# Nanobody mutations against a DPANN ATP-cone protein

The target was an ATP-cone domain-containing protein from the DPANN group.

Target sequence: MTAIIKRSGKRQKFSKAKIKRAIEKAAQKGKVSKKERLKIAREISEGISKAFRRTRSVRASEVRRRILQRLETKSKASVRAWQQYDRKRRNKKRR

Starting nanobody, numbered sequentially along the chain: QVQLVESGGGLVQAGGSLRLSCAASGYTSYIYAMGWFRQAPGKEREGVAAMRSIGGDTLYADSVKGRFTISRDKGKNTVYLQMDSLKPEDTATYYCAAAFIDERDRRETQWGQGTQVTVSS

In silico complex, binder last:
């Protein structure tokens, strides 16, 4: 089972379901139709899961980069929405 | 992988028109741009026209602006090059290209085998 290494050094188990939900949320904020965002989330989460099937561990930043690279081919607005959410979360933690 | 099949080349008189088609198949989910290049004998391959998959932004070589139009079928991975007001200088092998993200998440380009366009005086 692939481990995701966070910036803090914390380890998490790879979760296709978590990735799928994150993509759906970003695509919803990017104004992608329900049918299309479910398809995009399924396809990207499946492809990312397959890409790391034989990988022991991977940095969270690398997983995120590969998700966003694929998502950009489907919806630039969804990539922007994902990045805005990341900025808000980081700013909140700094306070 | 991505496979590209071009069609529509041929021989045409100067001033005439041709329409090229390029159909992509296989691993097409992450194609982010498609376009046309050409190469005349003894010359370097040059870009002719390209279209982004999302948004449909287009780009043309200065030598073909106003004469060539790139388009595509919505929801399909088929692009077209409408070539009007053809000149002998447009004679070349025309190649379709698709830019995509491969299964290892690298940026790659797939090329077609090319189709000949010959414009006679």

All structures here, and every gain, loss or neutral effect, are computed estimates rather than measurements.

## CDR3 and target Q69

The first design, I101->V in the binder's CDR3, came out behind the starting nanobody in the prediction. I101 had rested against target Q69. Valine keeps the branched, nonpolar character with one carbon fewer, yet this design could not be placed on the target reliably, so its contacts were uncertain.

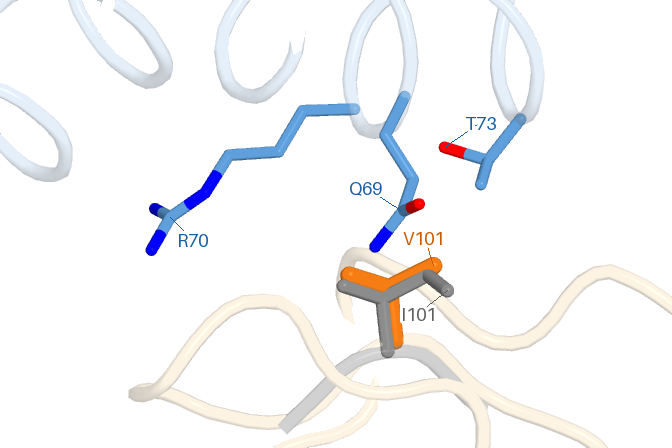
I101->V near target Q69, R70 and T73, with the old side chain in gray, the new one in orange and target residues in blue. These views use one predicted model apiece and draw its polar contacts as dashes; the text goes by what most predictions agree on, which may be fewer bonds.

I101->H was predicted to be severely damaging. It put a polar ring where isoleucine had met target Q69, and no dependable binding arrangement emerged. Histidine's shape or polarity may have suited the spot poorly.

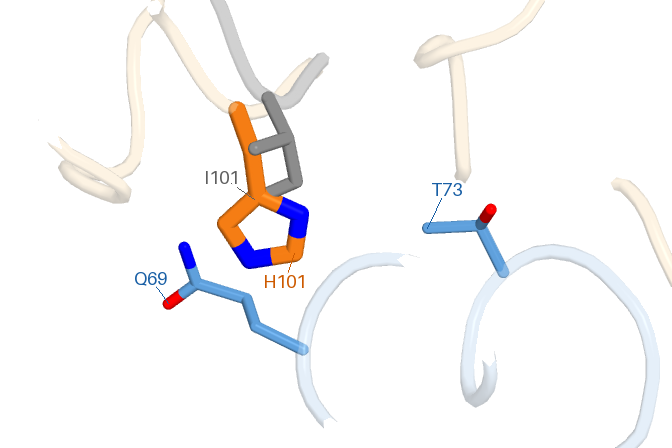
I101->H laid onto the parent's pose, with target Q69 and T73.

With I101->G, the nanobody was expected to be a much weaker binder, and its position on the target was again unresolved. Glycine removes the side chain that touched target Q69 and loosens the backbone, either of which could have mattered. The starting design remained the parent.

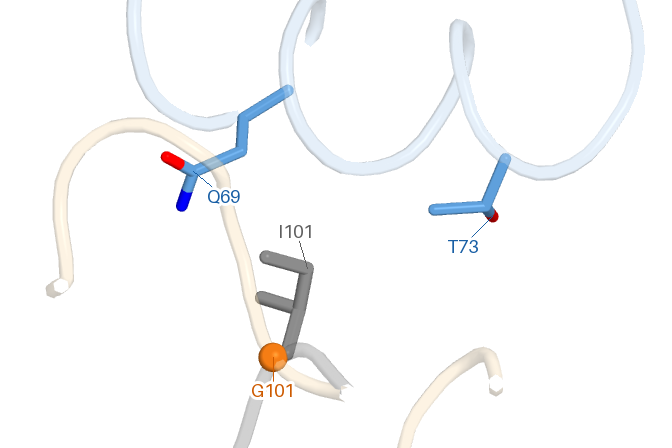
I101->G laid onto the parent's pose, with target Q69 and T73.

## CDR1 and target T73

Y32->R in CDR1 came out ahead in the prediction. The tyrosine had lain against target T73, whereas the arginine only grazed it, and binder E103 lost its backbone hydrogen bond to target R70. These contacts did not explain the gain, nor was an added positive charge an obvious match for such a basic surface. This design became the parent.

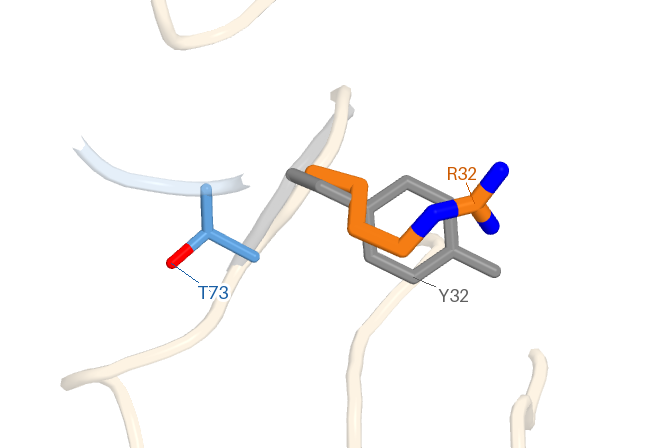
Y32->R beside target T73.

## The charged stretch of CDR3

On that parent, E103->F was predicted to be highly damaging. The glutamate had only brushed target R70, but with phenylalanine there was no trustworthy complex. Trading a negative charge for a bulky hydrophobic ring plausibly cost some attraction to the nearby target arginines.

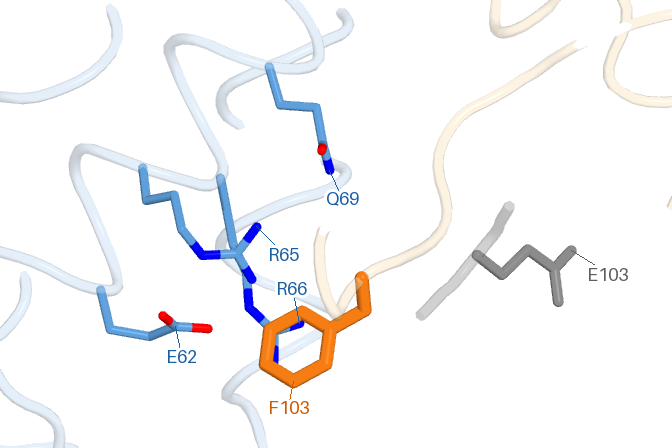
E103->F laid onto the parent's pose, with target E62, R65, R66 and Q69.

R104->S was predicted to be tolerated, leaving the design about level with the parent. Arginine and serine both made only glancing contact with target R66, so the long side chain seemed to add little in this background. The mutation was not kept.

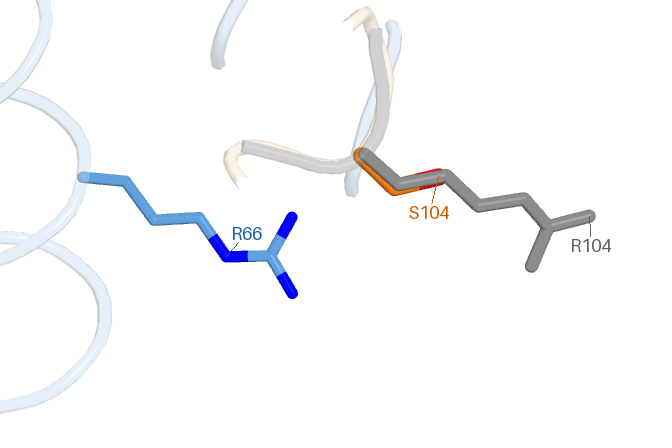
R104->S beside target R66.

D102->S fell far behind in the prediction. Binder D102 had no persistent contact with the target, yet the serine design lacked a reliable docking position. The aspartate may have supported the loop's shape or helped through its charge, though the contacts could not settle this.

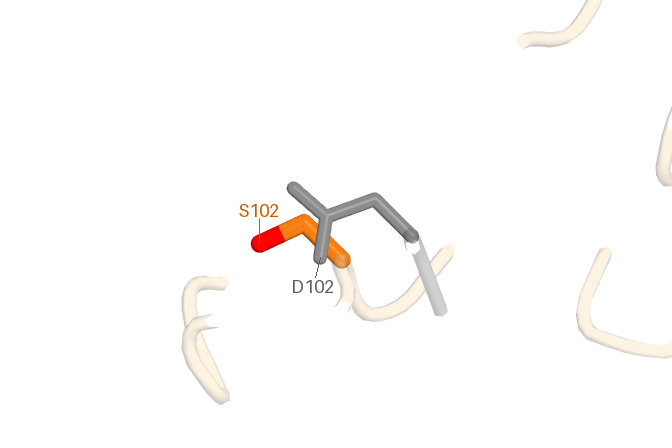
D102->S laid onto the parent's pose, with no target residue close enough to draw.

## CDR1 and CDR3 around target Q69 and R70

Y27->N in CDR1 was expected to give a far weaker binder. The tyrosine had lightly touched target R70, and the asparagine made no lasting contact, while binder R107 gained a hydrogen bond to target Q69. Losing so faint a contact hardly accounted for the drop, so the aromatic ring may have helped to organize CDR1.

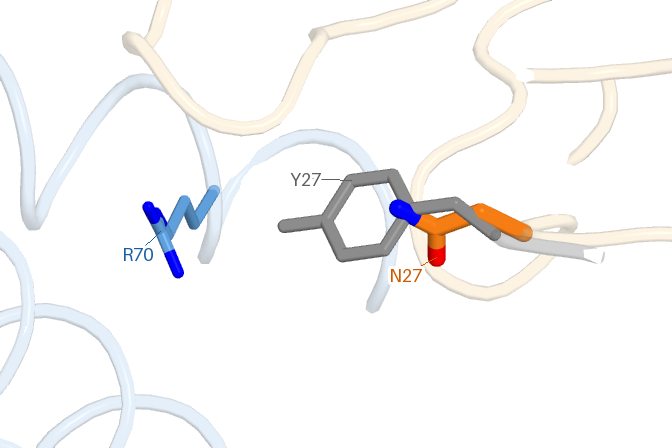
Y27->N near target R70.

I101->V, now made on the parent carrying R32, was predicted to be advantageous. Valine sat against target Q69 as isoleucine had. Elsewhere, binder Y30 and R32 settled against target T73 and binder E103 gained a backbone hydrogen bond to target R66, while binder D105 lost its backbone bond to Q69.

The shorter side chain may have let both loops seat differently. Since the same mutation had fallen behind with tyrosine at binder position 32, its predicted benefit depended on the background. The design with Y32->R and I101->V became the parent.

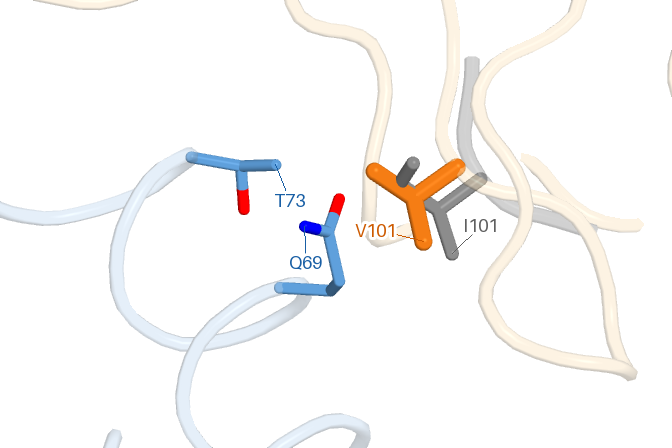
I101->V on the R32 parent, with target Q69 and T73.

## The loops along the target helix, from R65 to K74

S29->N in CDR1 came out far behind this parent in the prediction. Binder residue 29 kept its backbone hydrogen bond to target K74, but CDR3 loosened: R104 and D105 lost their backbone hydrogen bonds to target R65, and D105 no longer nestled against target R70. The larger side chain may have shifted how the whole nanobody sat.

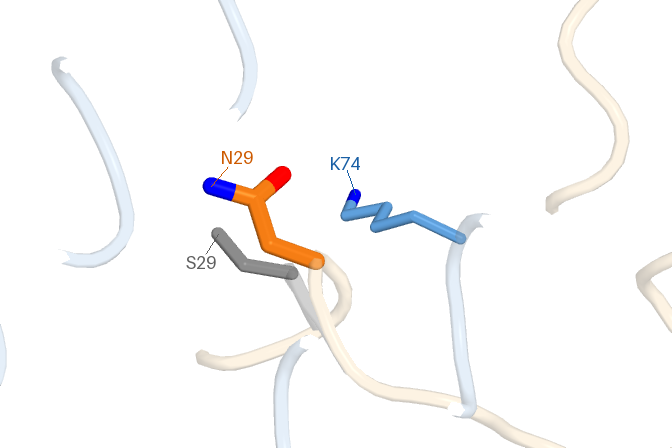
S29->N beside target K74.

R104->S, repeated on the parent with V101, was expected to be a weaker binder. Here binder R104 made a backbone hydrogen bond to target R65, and serine preserved it. That contact left the decline unexplained, but a mutation tolerated earlier evidently could not be assumed neutral in a new background.

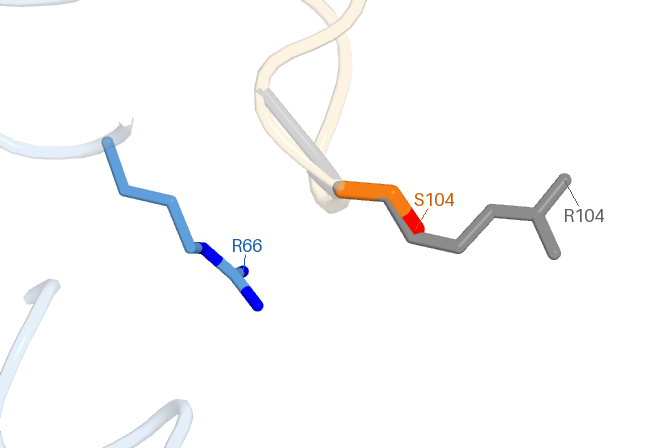
R104->S on the V101 parent, with target R66.

Y30->M was predicted to be very damaging. Binder Y30 had been tucked against target I44, R70, T73 and K74, and with methionine the complex was no longer well defined. A broad, rigid ring can cover both a hydrophobic residue and the carbon stems of arginine and lysine, which a thin, flexible chain probably did less well.

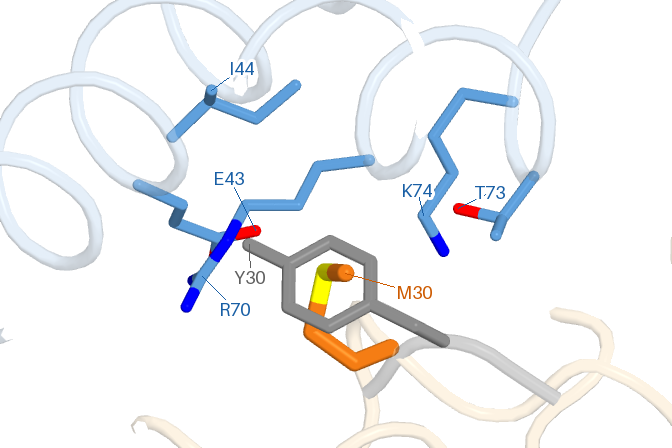
Y30->M among target E43, I44, R70, T73 and K74.

The S29->T design trailed the parent by a wide margin in the prediction. Serine had hydrogen bonded to target K74 through its backbone, and threonine gave no convincing placement despite keeping a hydroxyl. Together with the asparagine result, this suggested that the CDR1 conformation favored a small, unbranched residue here.

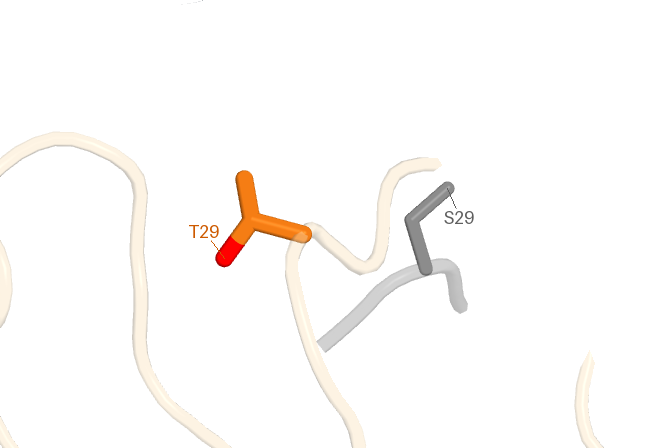
S29->T laid onto the parent's pose, with no target residue close enough to draw.

D102->S, tried on the parent with V101, was predicted to be strongly damaging. As before, the aspartate had no regular partner on the target and the serine design could not be docked reliably. Seeing this in both backgrounds strengthened the case for an indirect role.

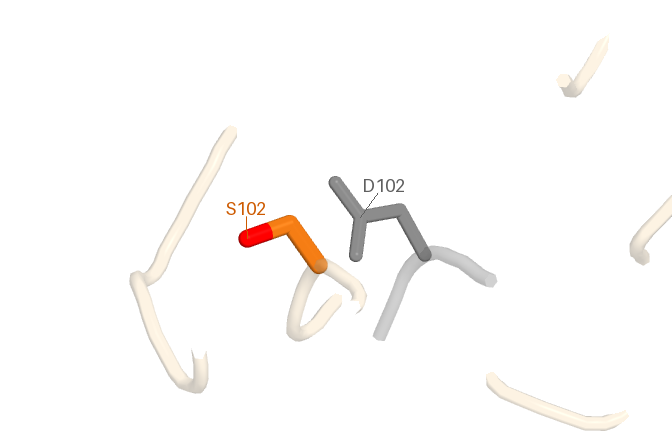
D102->S laid onto the pose of the V101 parent, with no target residue close enough to draw.

F100->Y in CDR3 came out about even with the parent in the prediction. Neither ring consistently reached the target, so the added hydroxyl apparently had little to gain or disturb. The parent kept F100.

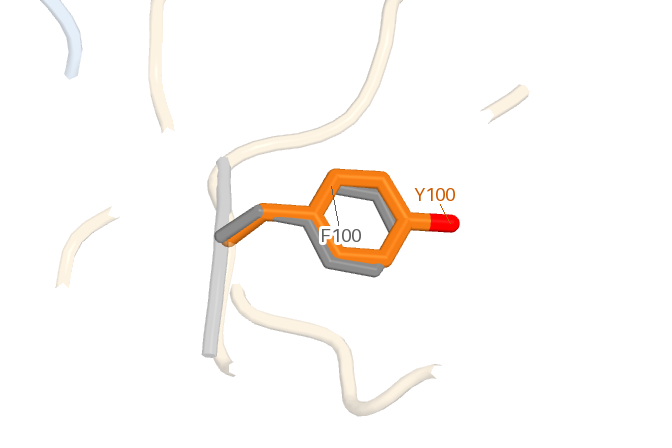
F100->Y, with no target residue close enough to draw.

## The binder around target R65, R66 and R70

D105->I was expected to make a much weaker binder. Binder D105 had fitted against target R66 and R70, forming salt bridges with both, while its backbone hydrogen bonded to target R65. Isoleucine cannot pair with those charges, and the design had no well-supported binding mode.

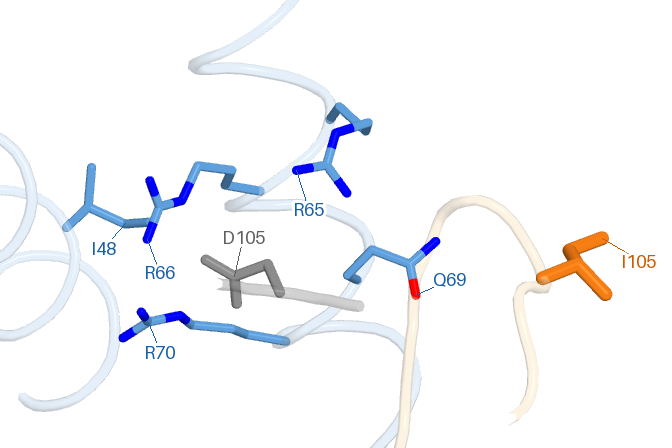
D105->I laid onto the parent's pose, with target I48, R65, R66, Q69 and R70.

D105->N landed far behind in the prediction, and its placement was uncertain too. Asparagine closely matches aspartate in size and can still hydrogen bond, but it is neutral. This pointed to the negative charge as what target R66 and R70 required.

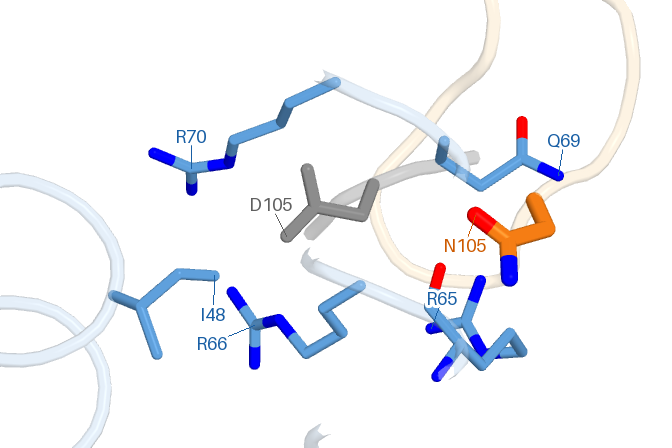
D105->N laid onto the parent's pose, with target I48, R65, R66, Q69 and R70.

Back in CDR1, Y30->K was predicted to be severely damaging, with no credible arrangement of the complex. Like methionine, lysine lacked the ring that had spanned target I44, R70, T73 and K74. Its positive charge may also have been repelled by R70 and K74.

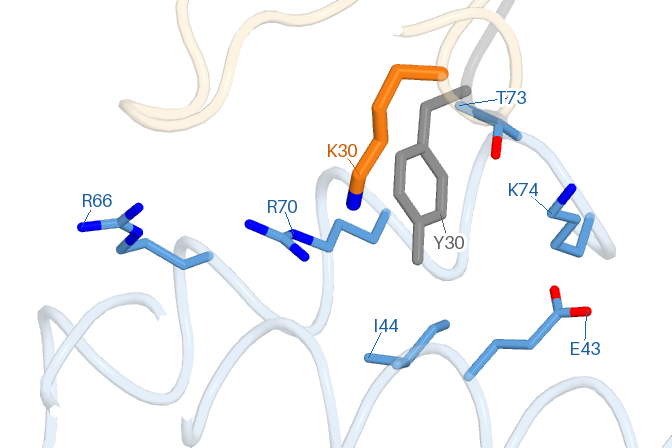
Y30->K laid onto the parent's pose, with target E43, I44, R66, R70, T73 and K74.

R104->E was expected to yield a far weaker binder. The arginine's contact had been a backbone hydrogen bond to target R65, and the glutamate design found no settled position. Reversing the charge may have set up repulsion with target E62 or the acidic binder residues around it, which could explain why neutral serine had been milder.

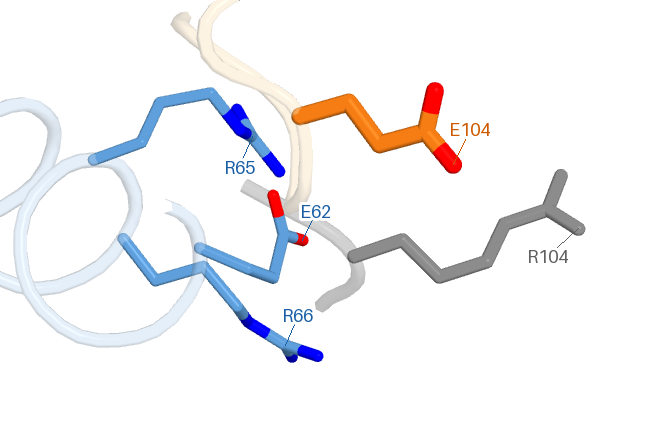
R104->E laid onto the parent's pose, with target E62, R65 and R66.

## What this target wants from a binder

The best design overall carried Y32->R and I101->V. It came out far ahead of the starting nanobody in the prediction, although its modelled interface was only moderately certain.

Its sequence: QVQLVESGGGLVQAGGSLRLSCAASGYTSYIRAMGWFRQAPGKEREGVAAMRSIGGDTLYADSVKGRFTISRDKGKNTVYLQMDSLKPEDTATYYCAAAFVDERDRRETQWGQGTQVTVSS

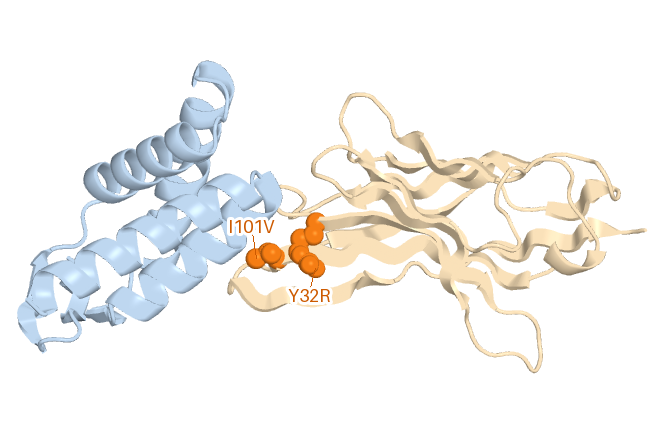
The whole final complex, with the target in pale blue, the binder in pale orange and the side chains that differ from the start as orange spheres.

The predictions favored an aspartate at binder position 105, paired with target R66 and R70, and a tyrosine at 30, spread over target I44, R70, T73 and K74. They also favored a small serine at 29, whose backbone bonded to target K74. At 101, a branched nonpolar side chain suited target Q69, with valine preferred only once arginine was at 32, beside target T73.

Binder E103 and R104 held target R66 and R65 through backbone hydrogen bonds, and the predictions favored keeping both residues. Binder I54 lay against target T73 and K74, while binder R107 hydrogen bonded to target Q69 and formed a salt bridge with E72. Binder R52 sat near the like charge of target K76. None of these three positions was mutated, so their preferences remained untested.

The predictions argued against neutralizing binder D102, E103 or D105, replacing the ring at 27 or 30, enlarging residue 29, or putting histidine or glycine at 101. They also disfavored glutamate at 104, so even this arginine-rich surface did not welcome an acid everywhere. Residues with little direct contact could still matter greatly, and a mutation's predicted effect could change with the parent that carried it.